Student: The target is FlgN protein from Lachnospiraceae: MDNNSTYIQVMIQSLNRKIEVLEKIIGYTQEQEHVLKEEEVDLDQFGDLIDEKQKWIEQLNLLDTGFEKLFERVKEEIQLHREEYHEEIEQMQGLIKKITDLGVVLQTSELRNKVRFEQYSANKKKEIREFKMSNTSASKYYQNMANQHQGQSYFLDKKK

The starting design is a 64-residue minibinder: MDFDFDDDDDDIVDVFEFHEETQDEILKRLRKERRYLRQKYRDVEELEKDDVFDPGDEDDDDED

Predicted structure:
Amino acid sequence: MDNNSTYIQVMIQSLNRKIEVLEKIIGYTQEQEHVLKEEEVDLDQFGDLIDEKQKWIEQLNLLDTGFEKLFERVKEEIQLHREEYHEEIEQMQGLIKKITDLGVVLQTSELRNKVRFEQYSANKKKEIREFKMSNTSASKYYQNMANQHQGQSYFLDKKK
Amino acid sequence: MDFDFDDDDDDIVDVFEFHEETQDEILKRLRKERRYLRQKYRDVEELEKDDVFDPGDEDDDDED
Repeated sequence: MDNNSTYIQVMIQSLNRKIEVLEKIIGYTQEQEHVLKEEEVDLDQFGDLIDEKQKWIEQLNLLDTGFEKLFERVKEEIQLHREEYHEEIEQMQGLIKKITDLGVVLQTSELRNKVRFEQYSANKKKEIREFKMSNTSASKYYQNMANQHQGQSYFLDKKK
Repeated sequence: MDFDFDDDDDDIVDVFEFHEETQDEILKRLRKERRYLRQKYRDVEELEKDDVFDPGDEDDDDED
């Protein structure tokens, strides 16, 4: 077993691992979607899922960097001896196609979560603002409202 | 049934290089989305704190 065959086997393992990592990220993204669909959104759980996804995104970066280095080492060997590595090349092409498909699935799921969270955030801001205005006499408005006092002459002028 | 041209694996080097470019774009997007969502998450957390002392710095007088 020579060095080039070993590098190519490590490349195949790296592509399989990348699929596993992408599937983890998709799974956490689906869990985020479930959290956002609940009537009472657990914001702490959503934040934890953001942190879990970050760990796997870092793994994806390491795998991408490592794959690039391995490819640079075997690139000329593969170009000169394609028929010798025909099965390995086809296997890697299939794995790359699956990774591309998973990337599209992930992008669609991330867009859904972004939209749902933005809607949740906007609604929450409105609810809190309205609660504060109805419940707490705050700085600027109340002096005008509180000064609309009794003794306004509006109703006294009806006597004559 | 013609031999249609699904068969475009002539140049394996191009396939690998396209894969690497695609992965770089995915990583950039994921990092950007994470930072965006984390900022929005903090914005909501700040709103839920009962911090009445500074209500004017966030979304004040922005209503119709």

How does it sit?

Tutor: Every structure and binding outcome here comes from computation, not experiment. The binder lays one long helix along the target's helices. Near one end, its F16 and H19 settle around target I96. Midway, its L27 meets target L60, while its E20 and D24 lie near the target's similarly acidic D64. Farther along, its L37 and V44 reach target F117 and L43, respectively.

Student: Could E20K+Y36W+G56E cost the binder some of its grip?

Tutor: No, the predicted grip tightens, and this becomes the working design. K20 still rests against target E68, without the old repulsion from D64 and E68. W36 keeps tyrosine's contacts with target K114 and E118, loses the hydrogen bond to E118, and adds F117. Position 56 makes no lasting contact. Charge relief and the broader ring could both contribute.

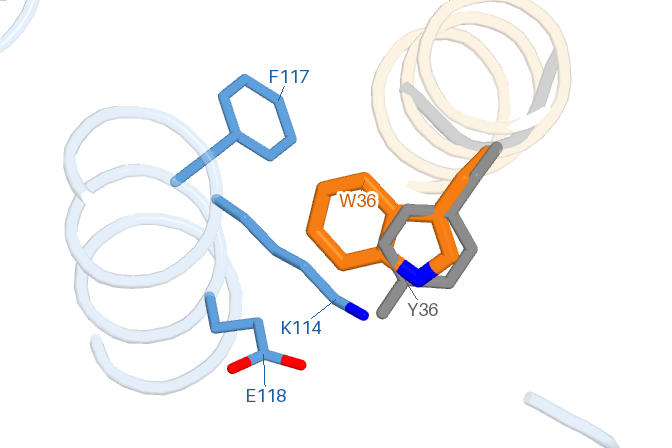
Y36W beside target K114, F117 and E118, with the old side chain gray, the new one orange and target residues blue. Each close-up shows one of several predicted models, with close polar atoms joined by dashes; a bond that most other predictions lack is treated as absent in the text.

Student: Is binding impaired by L37F?

Tutor: Not at all; predicted binding is enhanced, so F37 stays. Like leucine, it lies against target F46 and F117, and it also reaches N113. Its ring probably fills this aromatic patch more fully.

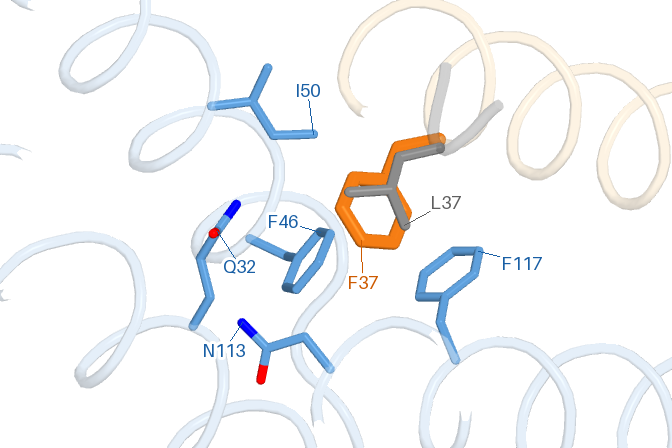
L37F among target F46, I50, N113 and F117.

Student: Does the binder bind better with Q23W+R29L+L30M?

Tutor: No, it is predicted to bind far worse. W23 adds target L22, L60 and I99 to glutamine's contacts, but the binder shifts. L29 gives up the salt bridge to target E110, and M30 keeps target L106 while losing I25 and I57. Tryptophan may be too bulky here, though any of the three could be responsible.

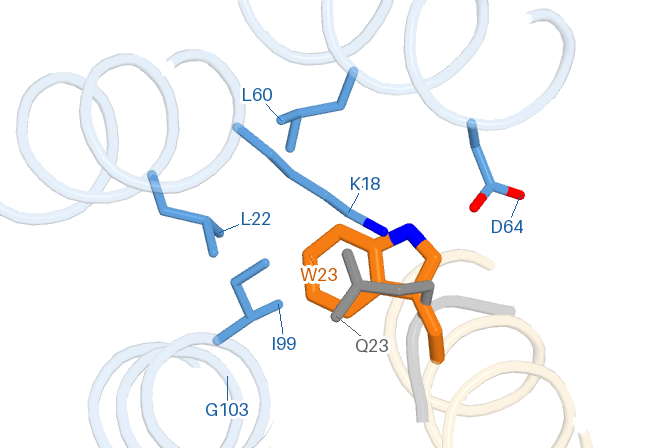
Q23W among target K18, L22, L60, D64 and I99.

Student: Would E33S+R34Q be considered an affinity-maturing change?

Tutor: Yes, it matures the computed affinity, and both substitutions carry forward. S33 sacrifices a salt bridge to target K53 but removes an acid from beside target E110. Q34 keeps a hydrogen bond to target Q54, adds one to the backbone of I50, and leans on I57. Neutral polar groups seem to suit this stretch.

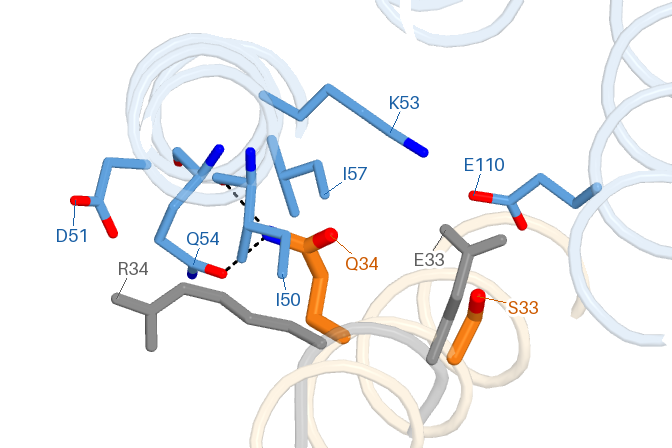
R34Q and E33S near target I50, K53, Q54, I57 and E110.

Student: Does Q34V+R38Y+D50E reduce affinity?

Tutor: Yes, it reduces predicted affinity, so the variant is dropped. V34 touches target Q54 but cannot make glutamine's hydrogen bonds. Y38 exchanges the salt bridge with target D51 for hydrogen bonds to D51 and Q54, and binder E50 only grazes target K132. The lost polar pairings may explain the decline.

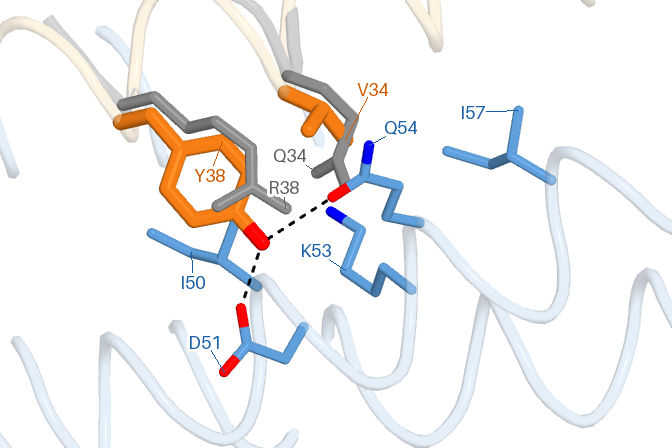
R38Y and Q34V near target I50, D51 and Q54.

Student: If the D8L+P55V variant were built, would it beat the working design?

Tutor: Probably not; they are predicted to be even. Binder D8 and P55 only brush target R82 and K132, respectively, and their replacements make no lasting contact.

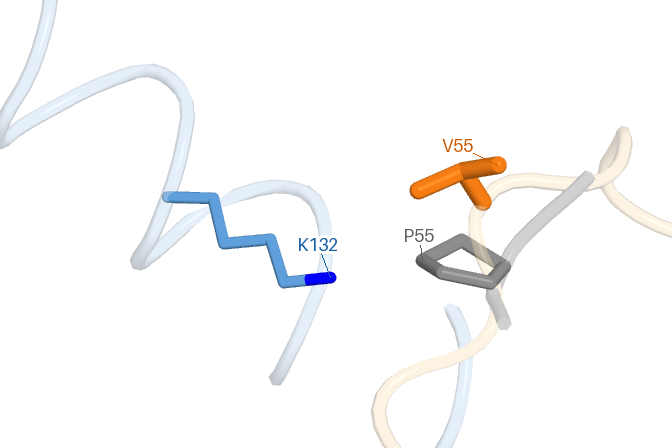
P55V with target K132.

Student: Could R29M+S33P+L47R cost the binder some grip?

Tutor: Yes, the modelled grip loosens greatly. M29 keeps target Q107 and adds L106, and P33 presses on target E110. R47 leaves target K125 and just skims I128. Elsewhere, binder H19 loses its hydrogen bond to target K18. Proline is a plausible culprit because it disrupts a helix's backbone hydrogen bonding, but its effect isn't isolated.

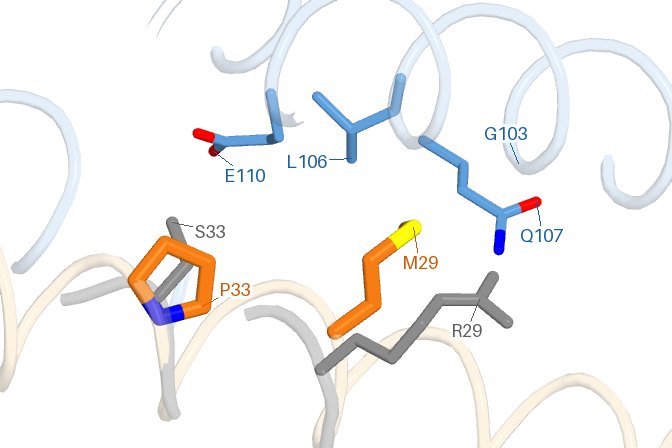
R29M and S33P near target L106, Q107 and E110.

Student: Is binding impaired by D9N+Y41E+V44I?

Tutor: No, predicted binding is preserved, though with no gain the working design stands. N9 loses the salt bridge to target R82, while E41 keeps target L43 and hydrogen-bonds to the backbone of G47. I44 has the same partners as valine. Gains and losses may cancel.

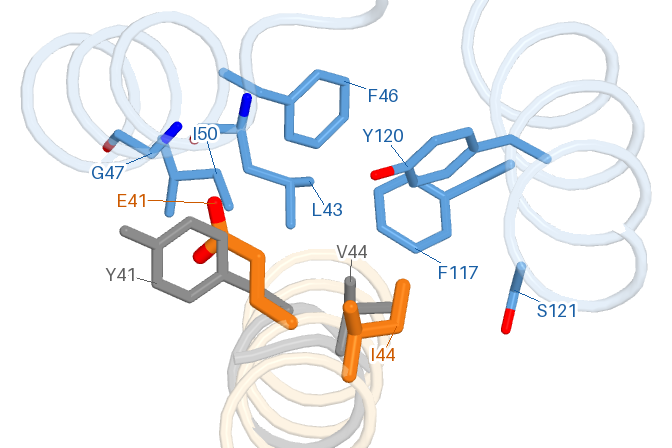
V44I and Y41E near target L43, G47, F117 and Y120.

Student: Does the binder do better with L27I+R38Y+F53I?

Tutor: No, computed binding is about the same. I27 retains target L60, N61 and D64, and I53 loses a faint touch on target K132. Y38 forfeits the salt bridge to target D51, while binder R31 gains one to target E58. Since R38Y is tolerated here, Q34V becomes the likelier cause of the decline when they appear together.

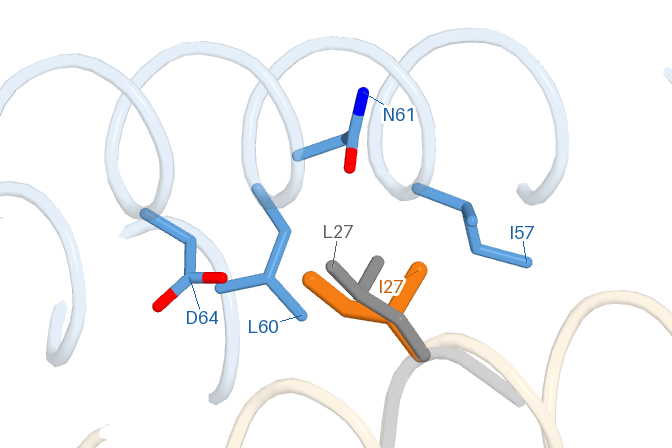
L27I beside target I57, L60, N61 and D64.

Student: Would D7P+Q23M+Y41Q count as affinity maturation?

Tutor: Yes, predicted affinity improves, making this the working design. Where Q23 meets only target D64, M23 also reaches K18 and L60, so a flexible nonpolar chain may fit where tryptophan seems too large. Q41 loses target G47 but stays against L43 and hydrogen-bonds to its backbone. Position 7 remains off the interface. No single substitution can take the credit.

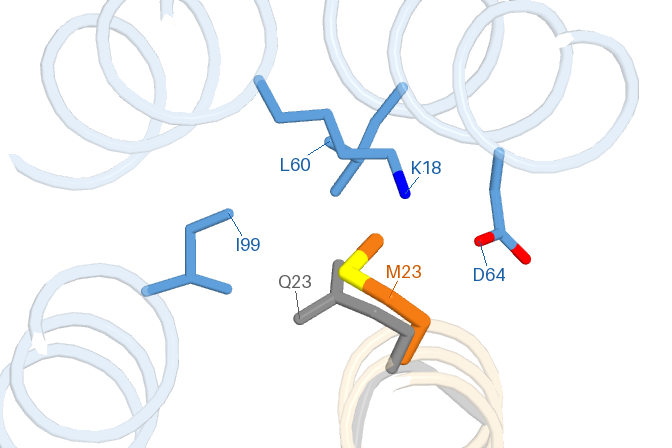
Q23M among target K18, L60, D64 and I99.

Student: Does I26L+K40H+E45K reduce affinity?

Tutor: No, it leaves expected affinity about as is. L26 keeps target G103 and adds Q107, H40 stays on target F117, and K45 turns repulsion from target D44 into a salt bridge. However, binder T22, M23 and L30 lose target T100, K18 and I25, respectively, perhaps offsetting those gains. The variant isn't kept.

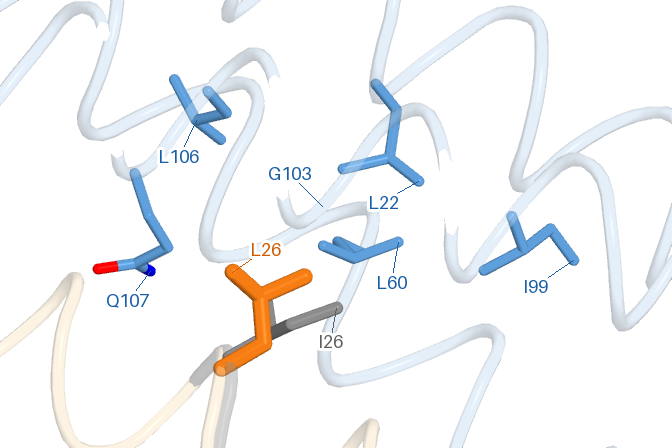
I26L near target G103, L106 and Q107.

Student: Assuming the R38K variant were built, would it bind better than the working design?

Tutor: Probably not; the prediction puts them level. Lysine reproduces arginine's contact with target I50 and its salt bridge to D51, suggesting that either positive side chain serves.

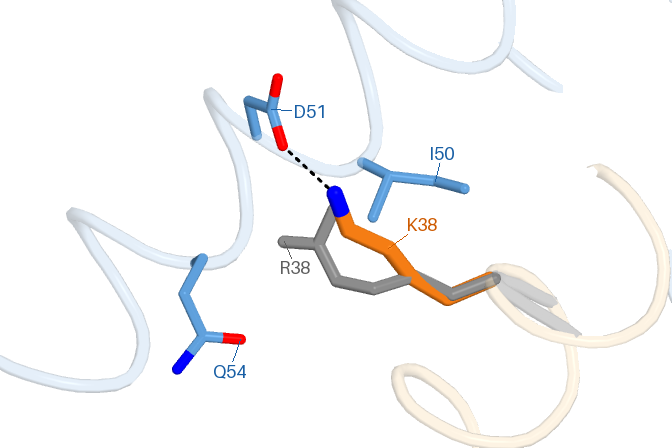
R38K beside target I50, D51 and Q54.

Student: Could D8L+V44M+P55V loosen the grip?

Tutor: No, the predicted grip stays much as before. M44 keeps valine's partners and adds target S121 and K124, but binder E48 loses its salt bridge to that lysine. Positions 8 and 55 make little or no contact.

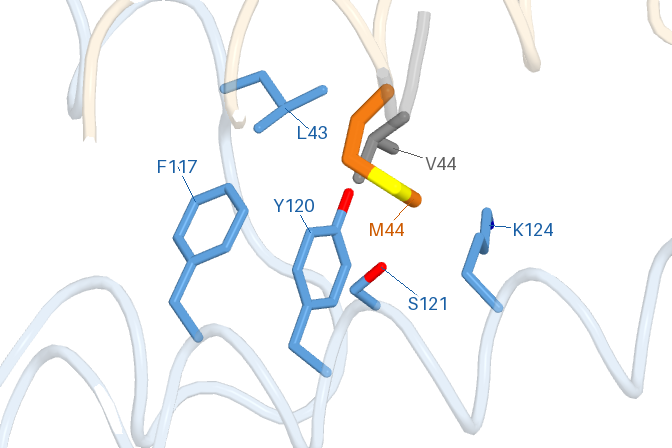
V44M among target L43, F117, Y120, S121 and K124.

Student: Is binding impaired by I26L+R29K+D57E?

Tutor: No, modelled binding is preserved. L26 again adds target Q107, and K29 hydrogen-bonds to that residue where arginine rests against it. E57 loses a glancing contact with target K132. Binder T22, M23 and L30 shed the same contacts as before.

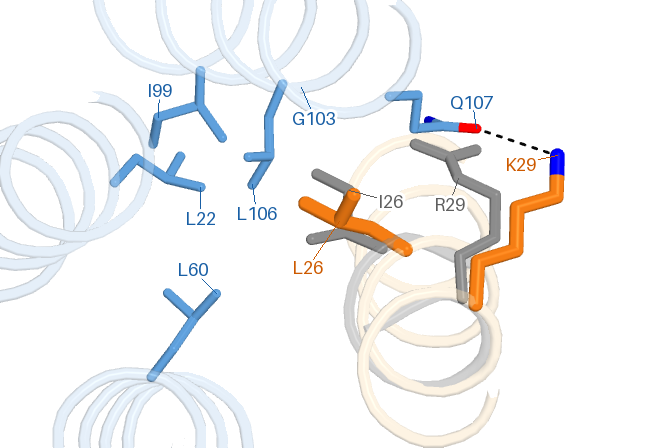
I26L and R29K near target G103, L106 and Q107.

Student: Does the binder bind better with I26L+D51E+D57E?

Tutor: No, it is predicted to bind about the same. Binder E51 trades aspartate's contact with target I128 for a light touch on K132, which binder E57 no longer reaches. The gain at target Q107 and the losses at binder T22, M23 and L30 recur, suggesting that I26L causes this exchange.

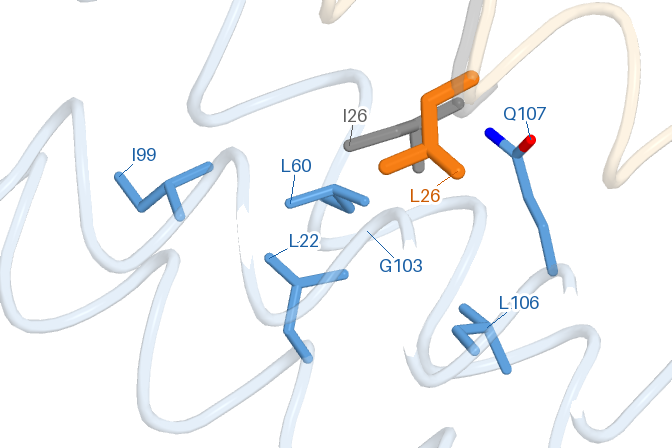
I26L with target I99, G103 and Q107.

Student: Would L47F+D61E+D62R mature affinity?

Tutor: No, computed affinity stays flat. F47 keeps target K125 and adds I128, while binder V44 loses target F117. Positions 61 and 62 have no lasting contact before or after.

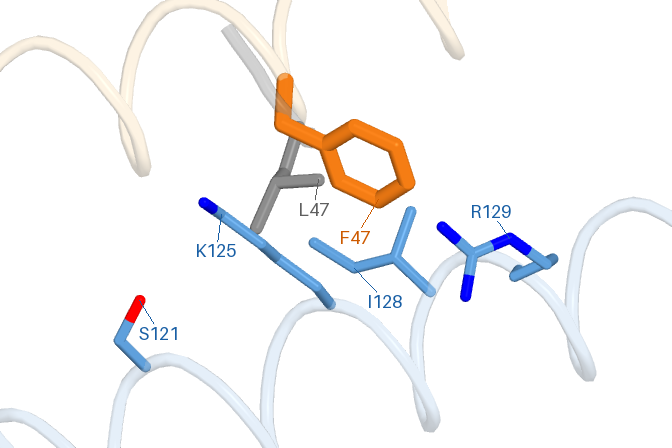
L47F near target K125 and I128.

Student: Which design is best overall?

Tutor: The one carrying D7P+E20K+Q23M+E33S+R34Q+Y36W+L37F+Y41Q+G56E. It has a confidently modelled interface and is predicted to bind far better than the start. Its sequence is: MDFDFDPDDDDIVDVFEFHKETMDEILKRLRKSQRWFRQKQRDVEELEKDDVFDPEDEDDDDED

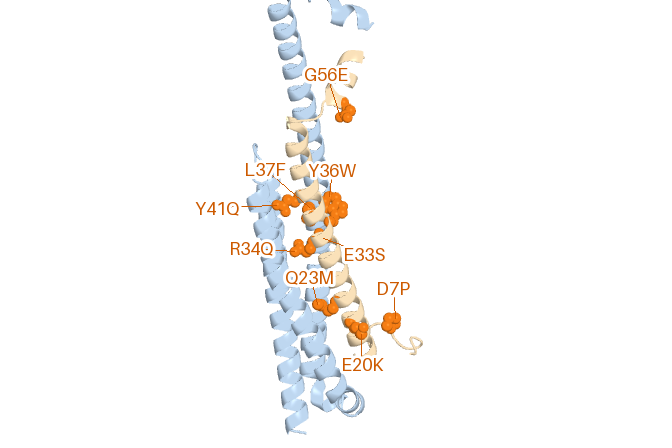
The final complex, with the target pale blue, the binder pale orange and side chains that differ from the start as orange spheres.

Student: So what does this target want from a binder?

Tutor: The predictions favor a long helix with nonpolar anchors along one face. Binder F16 sits among target F67, F71 and I96, with binder H19 bonding to target K18, though neither position is varied. Binder L27 and L30 cover the middle, and V44 meets target L43 and Y120. The clearest preference is for phenylalanine at 37, against target F46 and F117, the only gain shown by a lone substitution.

In combination, the predictions also favor flexible methionine at binder position 23, tryptophan at 36, hydrogen-bonding glutamines at 34 and 41, and removing the acids at 20 and 33, which face acidic target residues. Larger side chains at 44 and 47 bring no evident gain, nor does D8L+P55V at the periphery.

They argue against proline at 33, valine at 34, and tryptophan at 23 together with replacing R29 and L30, although each warning comes from a variant with several substitutions.